Fitting an antibody to a mixed surface on an FHA domain protein

This site on an FHA domain-containing protein from a Hydrogenedentes bacterium mixes aromatic rings and small hydrophobic side chains with polar loops and charges of both signs. A binder has to cover the greasy parts while finding partners for the polar groups it takes out of water.

The target sequence is: MRYVKVCPRCGHQNDEFAESCERDGEFLGMVPASIAPDTTPESAGTSAGEPGSSDRAEDQSQAEPACGTIQALYLETESGTAYEIRSGWVIGQAHPTSAAQVQLSGLAGLNYVHRSHCQFEFRPDGWHVIAVAQPEYTNPTFVNQTRLMPGQTALLRNGDRLVLANVPLTVRILEV

The starting antibody Fv is: VH: QVQLVQSGAEVKKPGASVKVSCKASGYTFTEDNMHWVRQAPGQGLEYMGWIDPDDGETNYAQKFQGRVTMTRDTSISTVYMEVRRLRSDDTAVYYCATIGIGRSVWGQGTLVTVSS VL: DIVMTQSPSSLSASVGDRVTITCRASQNIDIFVHWYQHEPGKAPKLLIYAANNLQGGVTSRFSGSGSGTDFTLTISTLQPEDFATYYCLQTRYDIPTFGGGTKVDIK

Folding the sequences together gives this model.
């Protein structure tokens, strides 16, 4: 079992003590280390079923985002205000005791939004949102009108509607 | 189990005030807004306003601005709704409720009758 | 305030009928509409939340649809316990508003 820092911009797995992503230079000093999924080293004879042998342009159009692709996640309000999201960040209603990295204020419907409503992770297959379970009742997180049960995750795509209880946001995923 | 228990029925004269209580149990009182809804005889449901029990913030429907006051006492997990300058068309059953997204718990209702 | 126009205001139906009730918002309220059942002498009961989500413990005979300004509640096979008044409620803005109600009576 080894720990890694997953780059919030490109998803590259870096050393658990890295200060910057070896792939894209993104600052990792505030990124928590997490347990690495079992991955085949690129030099270790993953001989059977190597998908990287298919580098055709068609694969690019059909493939999940690969490590090394820069994907920035923003959440856009109805007014056009955009919030940048980093991997591991939590979003919720603004409150003096909140530890959320993104604290929403000035929006209609925020009284239904938890202080820690949902969390985001950049994974090998792209950006995911996790509905954060609450101690008593968990107000819903919706992705395109589908409720995530507490603790459930969903893959996000550009243009998806993310609804935090009663507050709608548009998912913006930008490749660079 | 979440319960909302309201004070008993009241009979008032026009011009008087009425204060209805709603005692909550079975959840953390300060975590949900308390909503008030009424239904006059032969009429539909009418939304009145909400109170945040944590800080006492209130928001009233335009029709009730200036006549309705909502307060709470966190030591006994109770909200109060007061209607002043009562008119005969304020005769209704008044409900308190926790209205969340996918959560709905209502009090039993309080009949307020305004008659001369 | 957002006006919720509910239609019809009443209808008569038989057990086994399919019933459709509509609600139109005066402006875009996204998916933030909820459907309640109200029987005389009882508190209102939540059936559908956020346009099309069935509340826990509610029979699957009830379904909801719509987004934006037009919303529908459907009862697929009306049962004796379904004779009640139905309300839509919008929560998109600071003050929720109810529709005028639809009374479903036995034919």

Binder residues carry H: for the heavy chain or L: for the light chain, and target residues have no prefix. Numbering runs sequentially along each chain. Each round alters the best design so far, called the reference. All structures and binding effects are model predictions, and experiments might show something different.

Round 1 tries H:R103H + L:T91Q. The arginine rests against Y137, and the threonine hydrogen-bonds to N166. The pair is predicted to be harmless, with no real gain, so the reference stays. The histidine still meets Y137 and the glutamine bonds to Y112, but the side-chain bond to N166 goes, as do backbone bonds from H:I101 and H:G102 to Y137. Gains and losses may cancel.

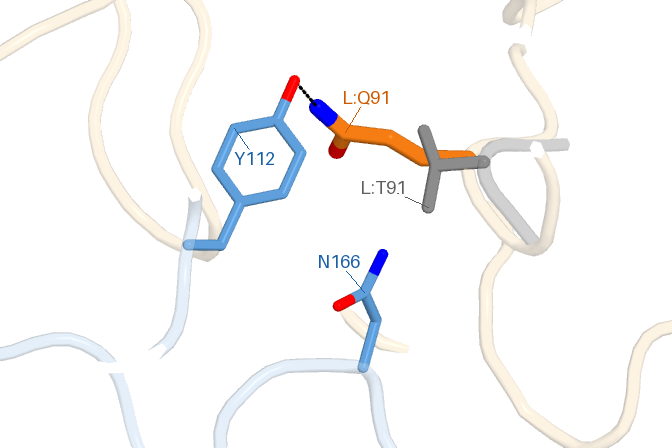
L:T91Q beside Y112 and N166, with the old side chain gray, the new one orange and target residues blue. Only one of the repeated predictions is pictured each time, with dashes for its possible hydrogen bonds; a bond that most other predictions lack is treated as absent in the text.

Round 2 brings H:E31R + H:G102F. The glutamate lies near the like-charged E136, and the glycine's backbone bonds to Y137. The result is computed to be strongly unfavorable, with no reliable placement of the antibody. A ring may not fit where the glycine sits in the third heavy loop, though the charge reversal could also contribute.

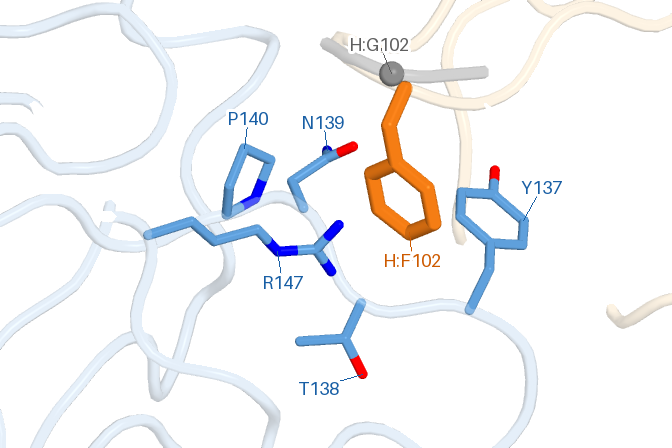
H:G102F with Y137, T138, N139, P140 and R147.

Round 3 combines H:I99L + H:R103F, replacing an isoleucine that grazes Y112 and the arginine on Y137. The modelled interface deteriorates. The positions trade partners, leucine taking Y137 and phenylalanine Y112, and the loop's backbone bonds to Y137 disappear. Round 1 loses those bonds without penalty, so the contacts do not fully explain the decline.

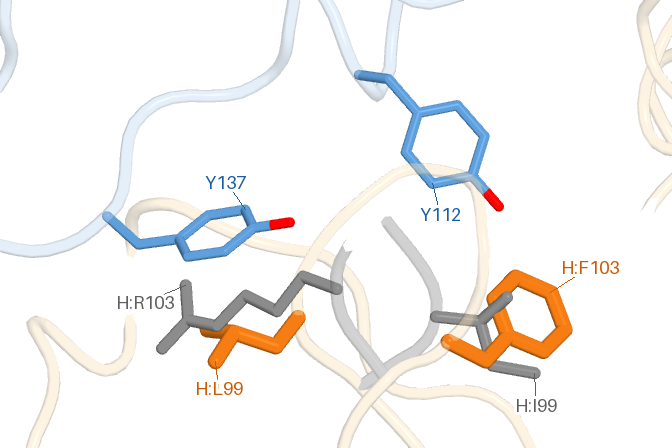
H:R103F + H:I99L overlaid on the old side chains near Y112 and Y137.

Round 4 tests L:I31L + L:R92N. The isoleucine touches Q145, while the arginine forms a salt bridge with E78 and leans on P168. This is expected to reduce affinity sharply, and no dependable binding geometry emerges. Removing the positive partner of E78, which also has the acidic L:D30 nearby, is a plausible cause.

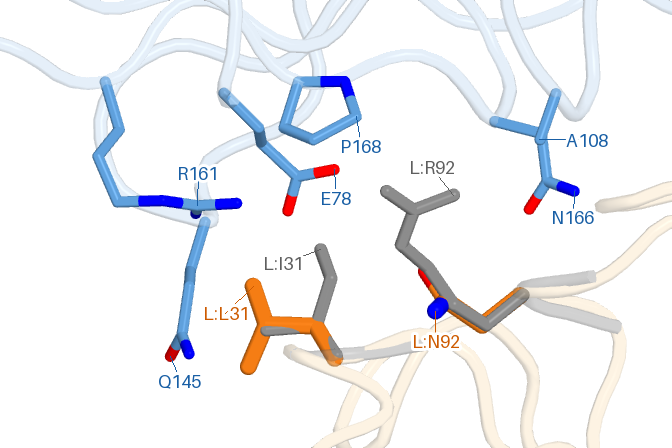
L:R92N + L:I31L overlaid on the reference near E78, Q145, R161 and P168.

Round 5 makes L:N52S + L:D94E, at residues that only brush Q145 and A108, respectively. Predicted affinity is essentially unchanged, and the starting design remains the reference. Neither new residue holds a lasting contact, and some packing on F142, Q145 and R147 is lost elsewhere. These edge positions seem to contribute little here.

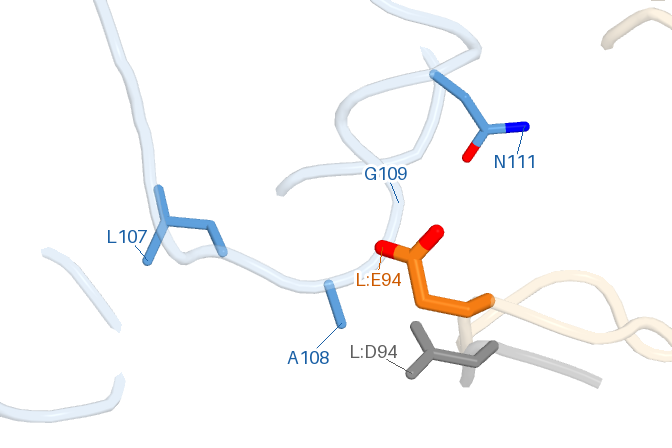
L:D94E beside L107, A108, G109 and N111.

Round 6 pairs H:R103T + L:D30Y. The arginine lies on Y137, and the aspartate bridges to R161 while sitting close to E78. The combination is predicted to be harmful. Threonine keeps contact with Y137, but tyrosine merely skims R161, V163 and P168, and L:T91 loses its side-chain bond to N166. The salt bridge may be worth more than relief from the neighboring like charge.

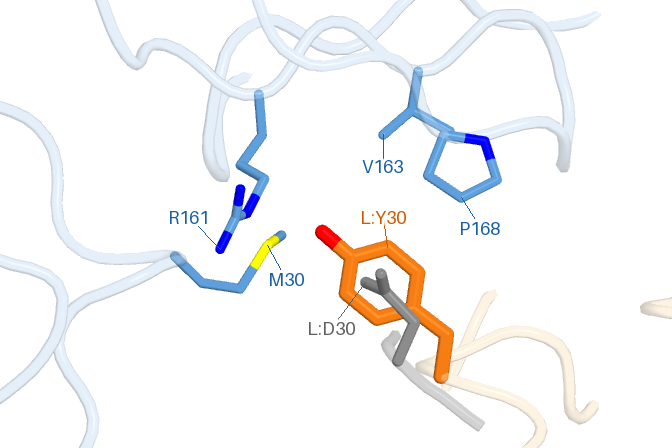
L:D30Y with R161, V163 and P168.

Round 7 introduces H:I101L + L:P96D. The isoleucine sits among Y112, P140, F142, A165 and N166, with its backbone bonded to Y137; the proline makes no consistent contact. The modelled interface improves, and this becomes the reference. Leucine rests on P140 with a backbone bond to N139, while aspartate touches and hydrogen-bonds to Y112. Elsewhere, H:T30 reaches R115, H:H35 meets Y112 and H:W50 meets N111. A carboxylate is a good acceptor for a tyrosine hydroxyl, which may explain part of the gain, although neither change is tested alone.

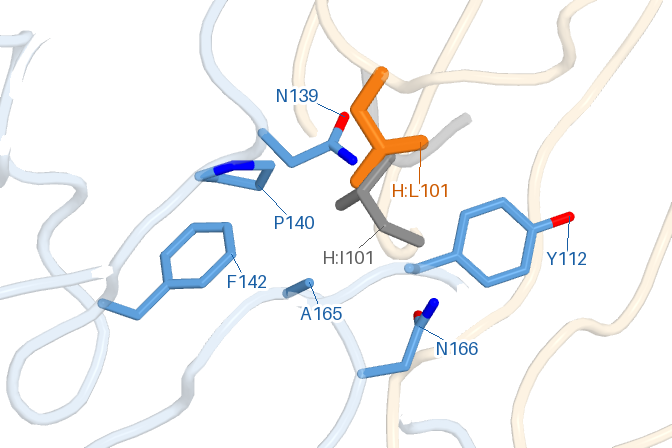
H:I101L among Y112, N139, P140, F142, A165 and N166.

Round 8 tries H:D32Y + H:I99G. In the new reference, the aspartate contacts and hydrogen-bonds to Y137, and the isoleucine lightly touches Y112. The changes are predicted to be very harmful, leaving the bound arrangement uncertain. Tyrosine may crowd Y137, and glycine may loosen the third heavy loop.

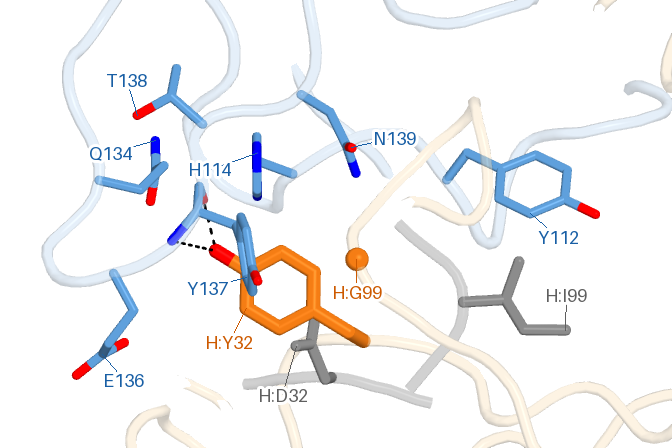
H:D32Y + H:I99G with Y112, E136, Y137 and their neighbors.

Round 9 applies H:D32M + L:D96M to the aspartates that bond to Y137 and Y112, respectively. This is expected to reduce affinity. H:M32 has no stable contact, and L:M96 lies against Y112 without a hydrogen bond. The antibody shifts and sheds the contacts that H:T30, H:H35 and H:W50 gain in round 7, suggesting that one or both aspartates help set its orientation.

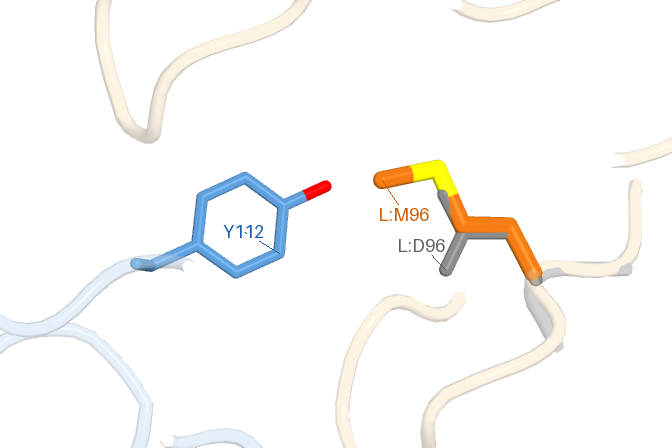
L:D96M overlaid on the old side chain beside Y112.

Round 10 makes H:G102S + L:I31M. At this stage the glycine just grazes Y137, T138 and N139, and the isoleucine hardly reaches R161. The pair is computed to be favorable and is carried forward. Serine hydrogen-bonds to R147 and the T138 backbone, while methionine settles onto F142 and V163. A small hydroxyl plausibly suits the polar loop, and a flexible nonpolar chain the hydrophobic strands, but their shares of the gain are unknown.

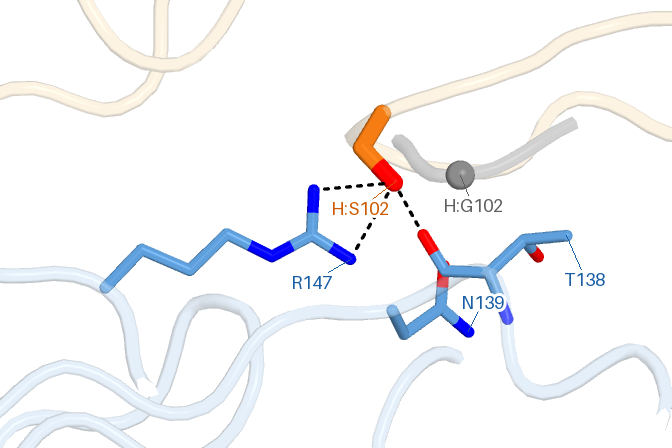
H:G102S overlaid on the old residue near T138, N139 and R147.

Round 11 tests H:D54L + H:L101V. The aspartate bridges to R115, bonds to T97 and touches H95; the leucine now nestles among Y112, P140, A165 and N166. The modelled interface holds about level, so the reference is kept. H:L54 lies against H95 and T97, valine preserves most of the packing and the backbone bond to N139, and H:T28 gains a bond to E136. These contacts may offset the missing salt bridge.

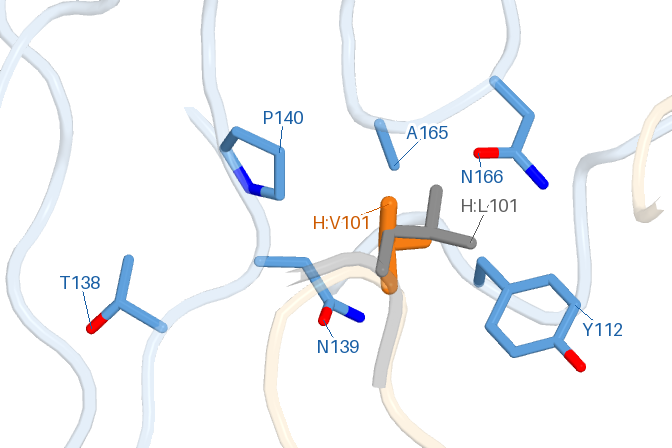
H:L101V among Y112, N139, P140, A165 and N166.

Round 12 combines H:L101I + L:Y93G. The leucine occupies the same hollow, and the tyrosine rests on A108. The effect is computed to be neutral, and neither change is adopted. Isoleucine retains the leucine's partners, while glycine only brushes A108 and G109. The hollow appears to accept several aliphatic shapes, and the tyrosine ring seems dispensable.

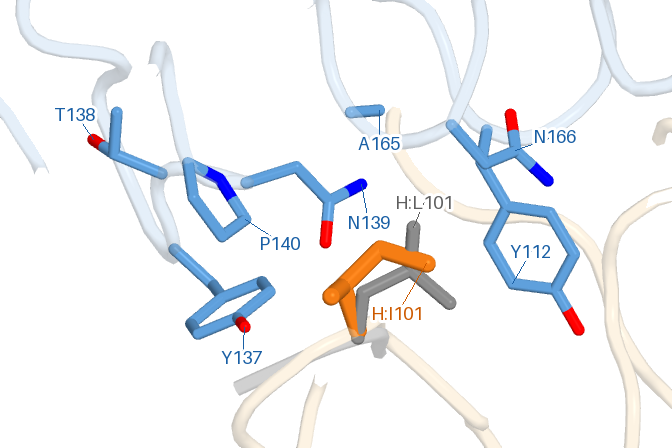
H:L101I with Y112, N139, P140, A165 and N166.

Round 13 brings H:T98F + H:R103W. The threonine has no persistent target contact, and the arginine now lies against T138. The changes are expected to enhance affinity, giving a new reference. Tryptophan packs against Y137 and hydrogen-bonds to N139, and H:E31 gains contact with R115. An indole offers both a broad face and a hydrogen-bond donor, which may suit this loop. Phenylalanine makes no lasting contact, so any contribution from it is probably indirect.

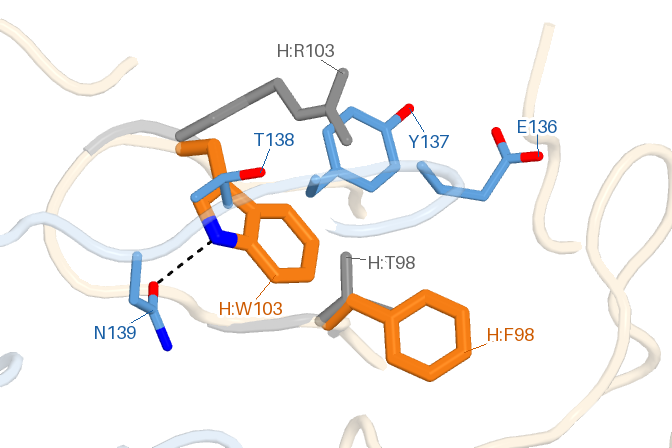
H:R103W + H:T98F near E136, Y137, T138 and N139.

Round 14 tries L:Y49V + L:D96F. The framework tyrosine lies on F142 and R147 and bonds to the latter, while the aspartate bonds to Y112. The modelled interface deteriorates badly. The antibody shifts, valine scarcely reaches the tyrosine's partners, and phenylalanine touches Y112 without a hydrogen bond. As in round 9, nonpolar contact seems a poor substitute for the aspartate's bond, though losing the tyrosine could matter as much.

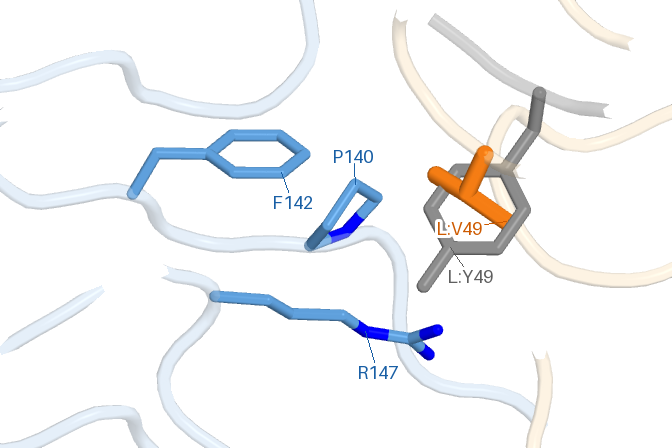
L:Y49V beside P140, F142 and R147.

Round 15 makes H:L101I + H:W103F. The leucine fills the hollow by Y112 and P140, and the tryptophan engages Y137 and N139. The pair is predicted to be harmless but no better, so the reference stands. Isoleucine keeps the backbone bond to N139, and phenylalanine stays on Y137 without bonding to N139. Ring packing may therefore matter more than the indole's hydrogen bond, although new bonds from L:T91 and L:R92 could be compensating.

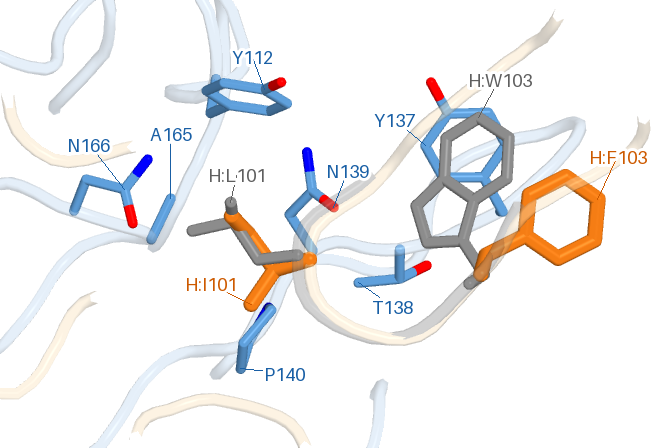
H:L101I + H:W103F with Y112, Y137, N139, P140 and A165.

Round 16 tests H:E31H + L:F32I. The glutamate lies along R115 and bonds to its backbone, and the phenylalanine covers V163 and N166. This is computed to be unfavorable. Histidine instead touches P135 and bonds to E136, while isoleucine keeps only N166. Giving up R115, uncovering V163, or both may account for the loss.

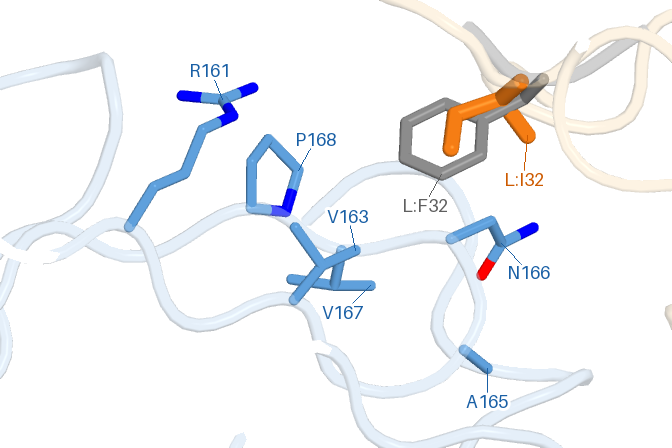
L:F32I beside R161, V163, N166 and P168.

The best design overall comes from round 13 and is predicted to bind far better than the start. It carries H:T98F + H:I101L + H:G102S + H:R103W + L:I31M + L:P96D, and its interface is modelled with confidence.

Its sequence is: VH: QVQLVQSGAEVKKPGASVKVSCKASGYTFTEDNMHWVRQAPGQGLEYMGWIDPDDGETNYAQKFQGRVTMTRDTSISTVYMEVRRLRSDDTAVYYCAFIGLSWSVWGQGTLVTVSS VL: DIVMTQSPSSLSASVGDRVTITCRASQNIDMFVHWYQHEPGKAPKLLIYAANNLQGGVTSRFSGSGSGTDFTLTISTLQPEDFATYYCLQTRYDIDTFGGGTKVDIK

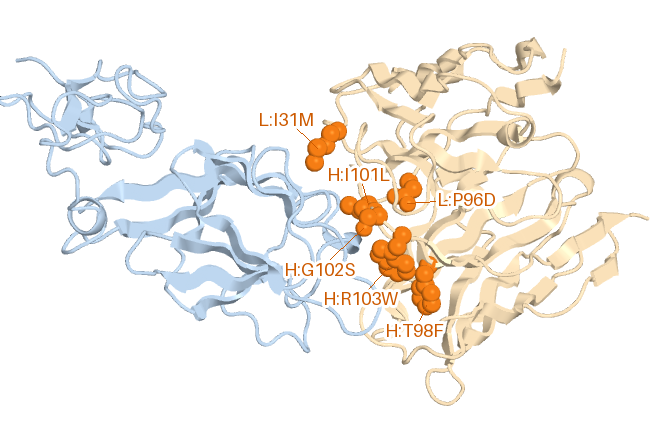
The whole final complex, with the target pale blue, the binder pale orange and side chains that differ from the start as orange spheres.

Because the changes come in pairs, the preferences of single positions are inferences. In the third heavy loop, the predictions favor an aliphatic residue at H:101 against Y112, P140 and A165, with leucine, isoleucine and valine all tolerated. They also favor a small hydrogen-bonding residue at H:102 toward R147 and an aromatic ring at H:103 on Y137. In the light chain, they favor aspartate at L:96 for Y112, and methionine at L:31, phenylalanine at L:32 and tyrosine at L:49 across the F142 and V163 patch.

At the rim, the predictions favor keeping L:D30 opposite R161, L:R92 opposite E78 and H:E31 beside R115, while H:54 and L:93 look more forgiving. They argue against bulk at H:102, replacing H:D32 or H:I99, shrinking the rings at L:32 and L:49, and trading the polar partner of Y112 for a purely hydrophobic one.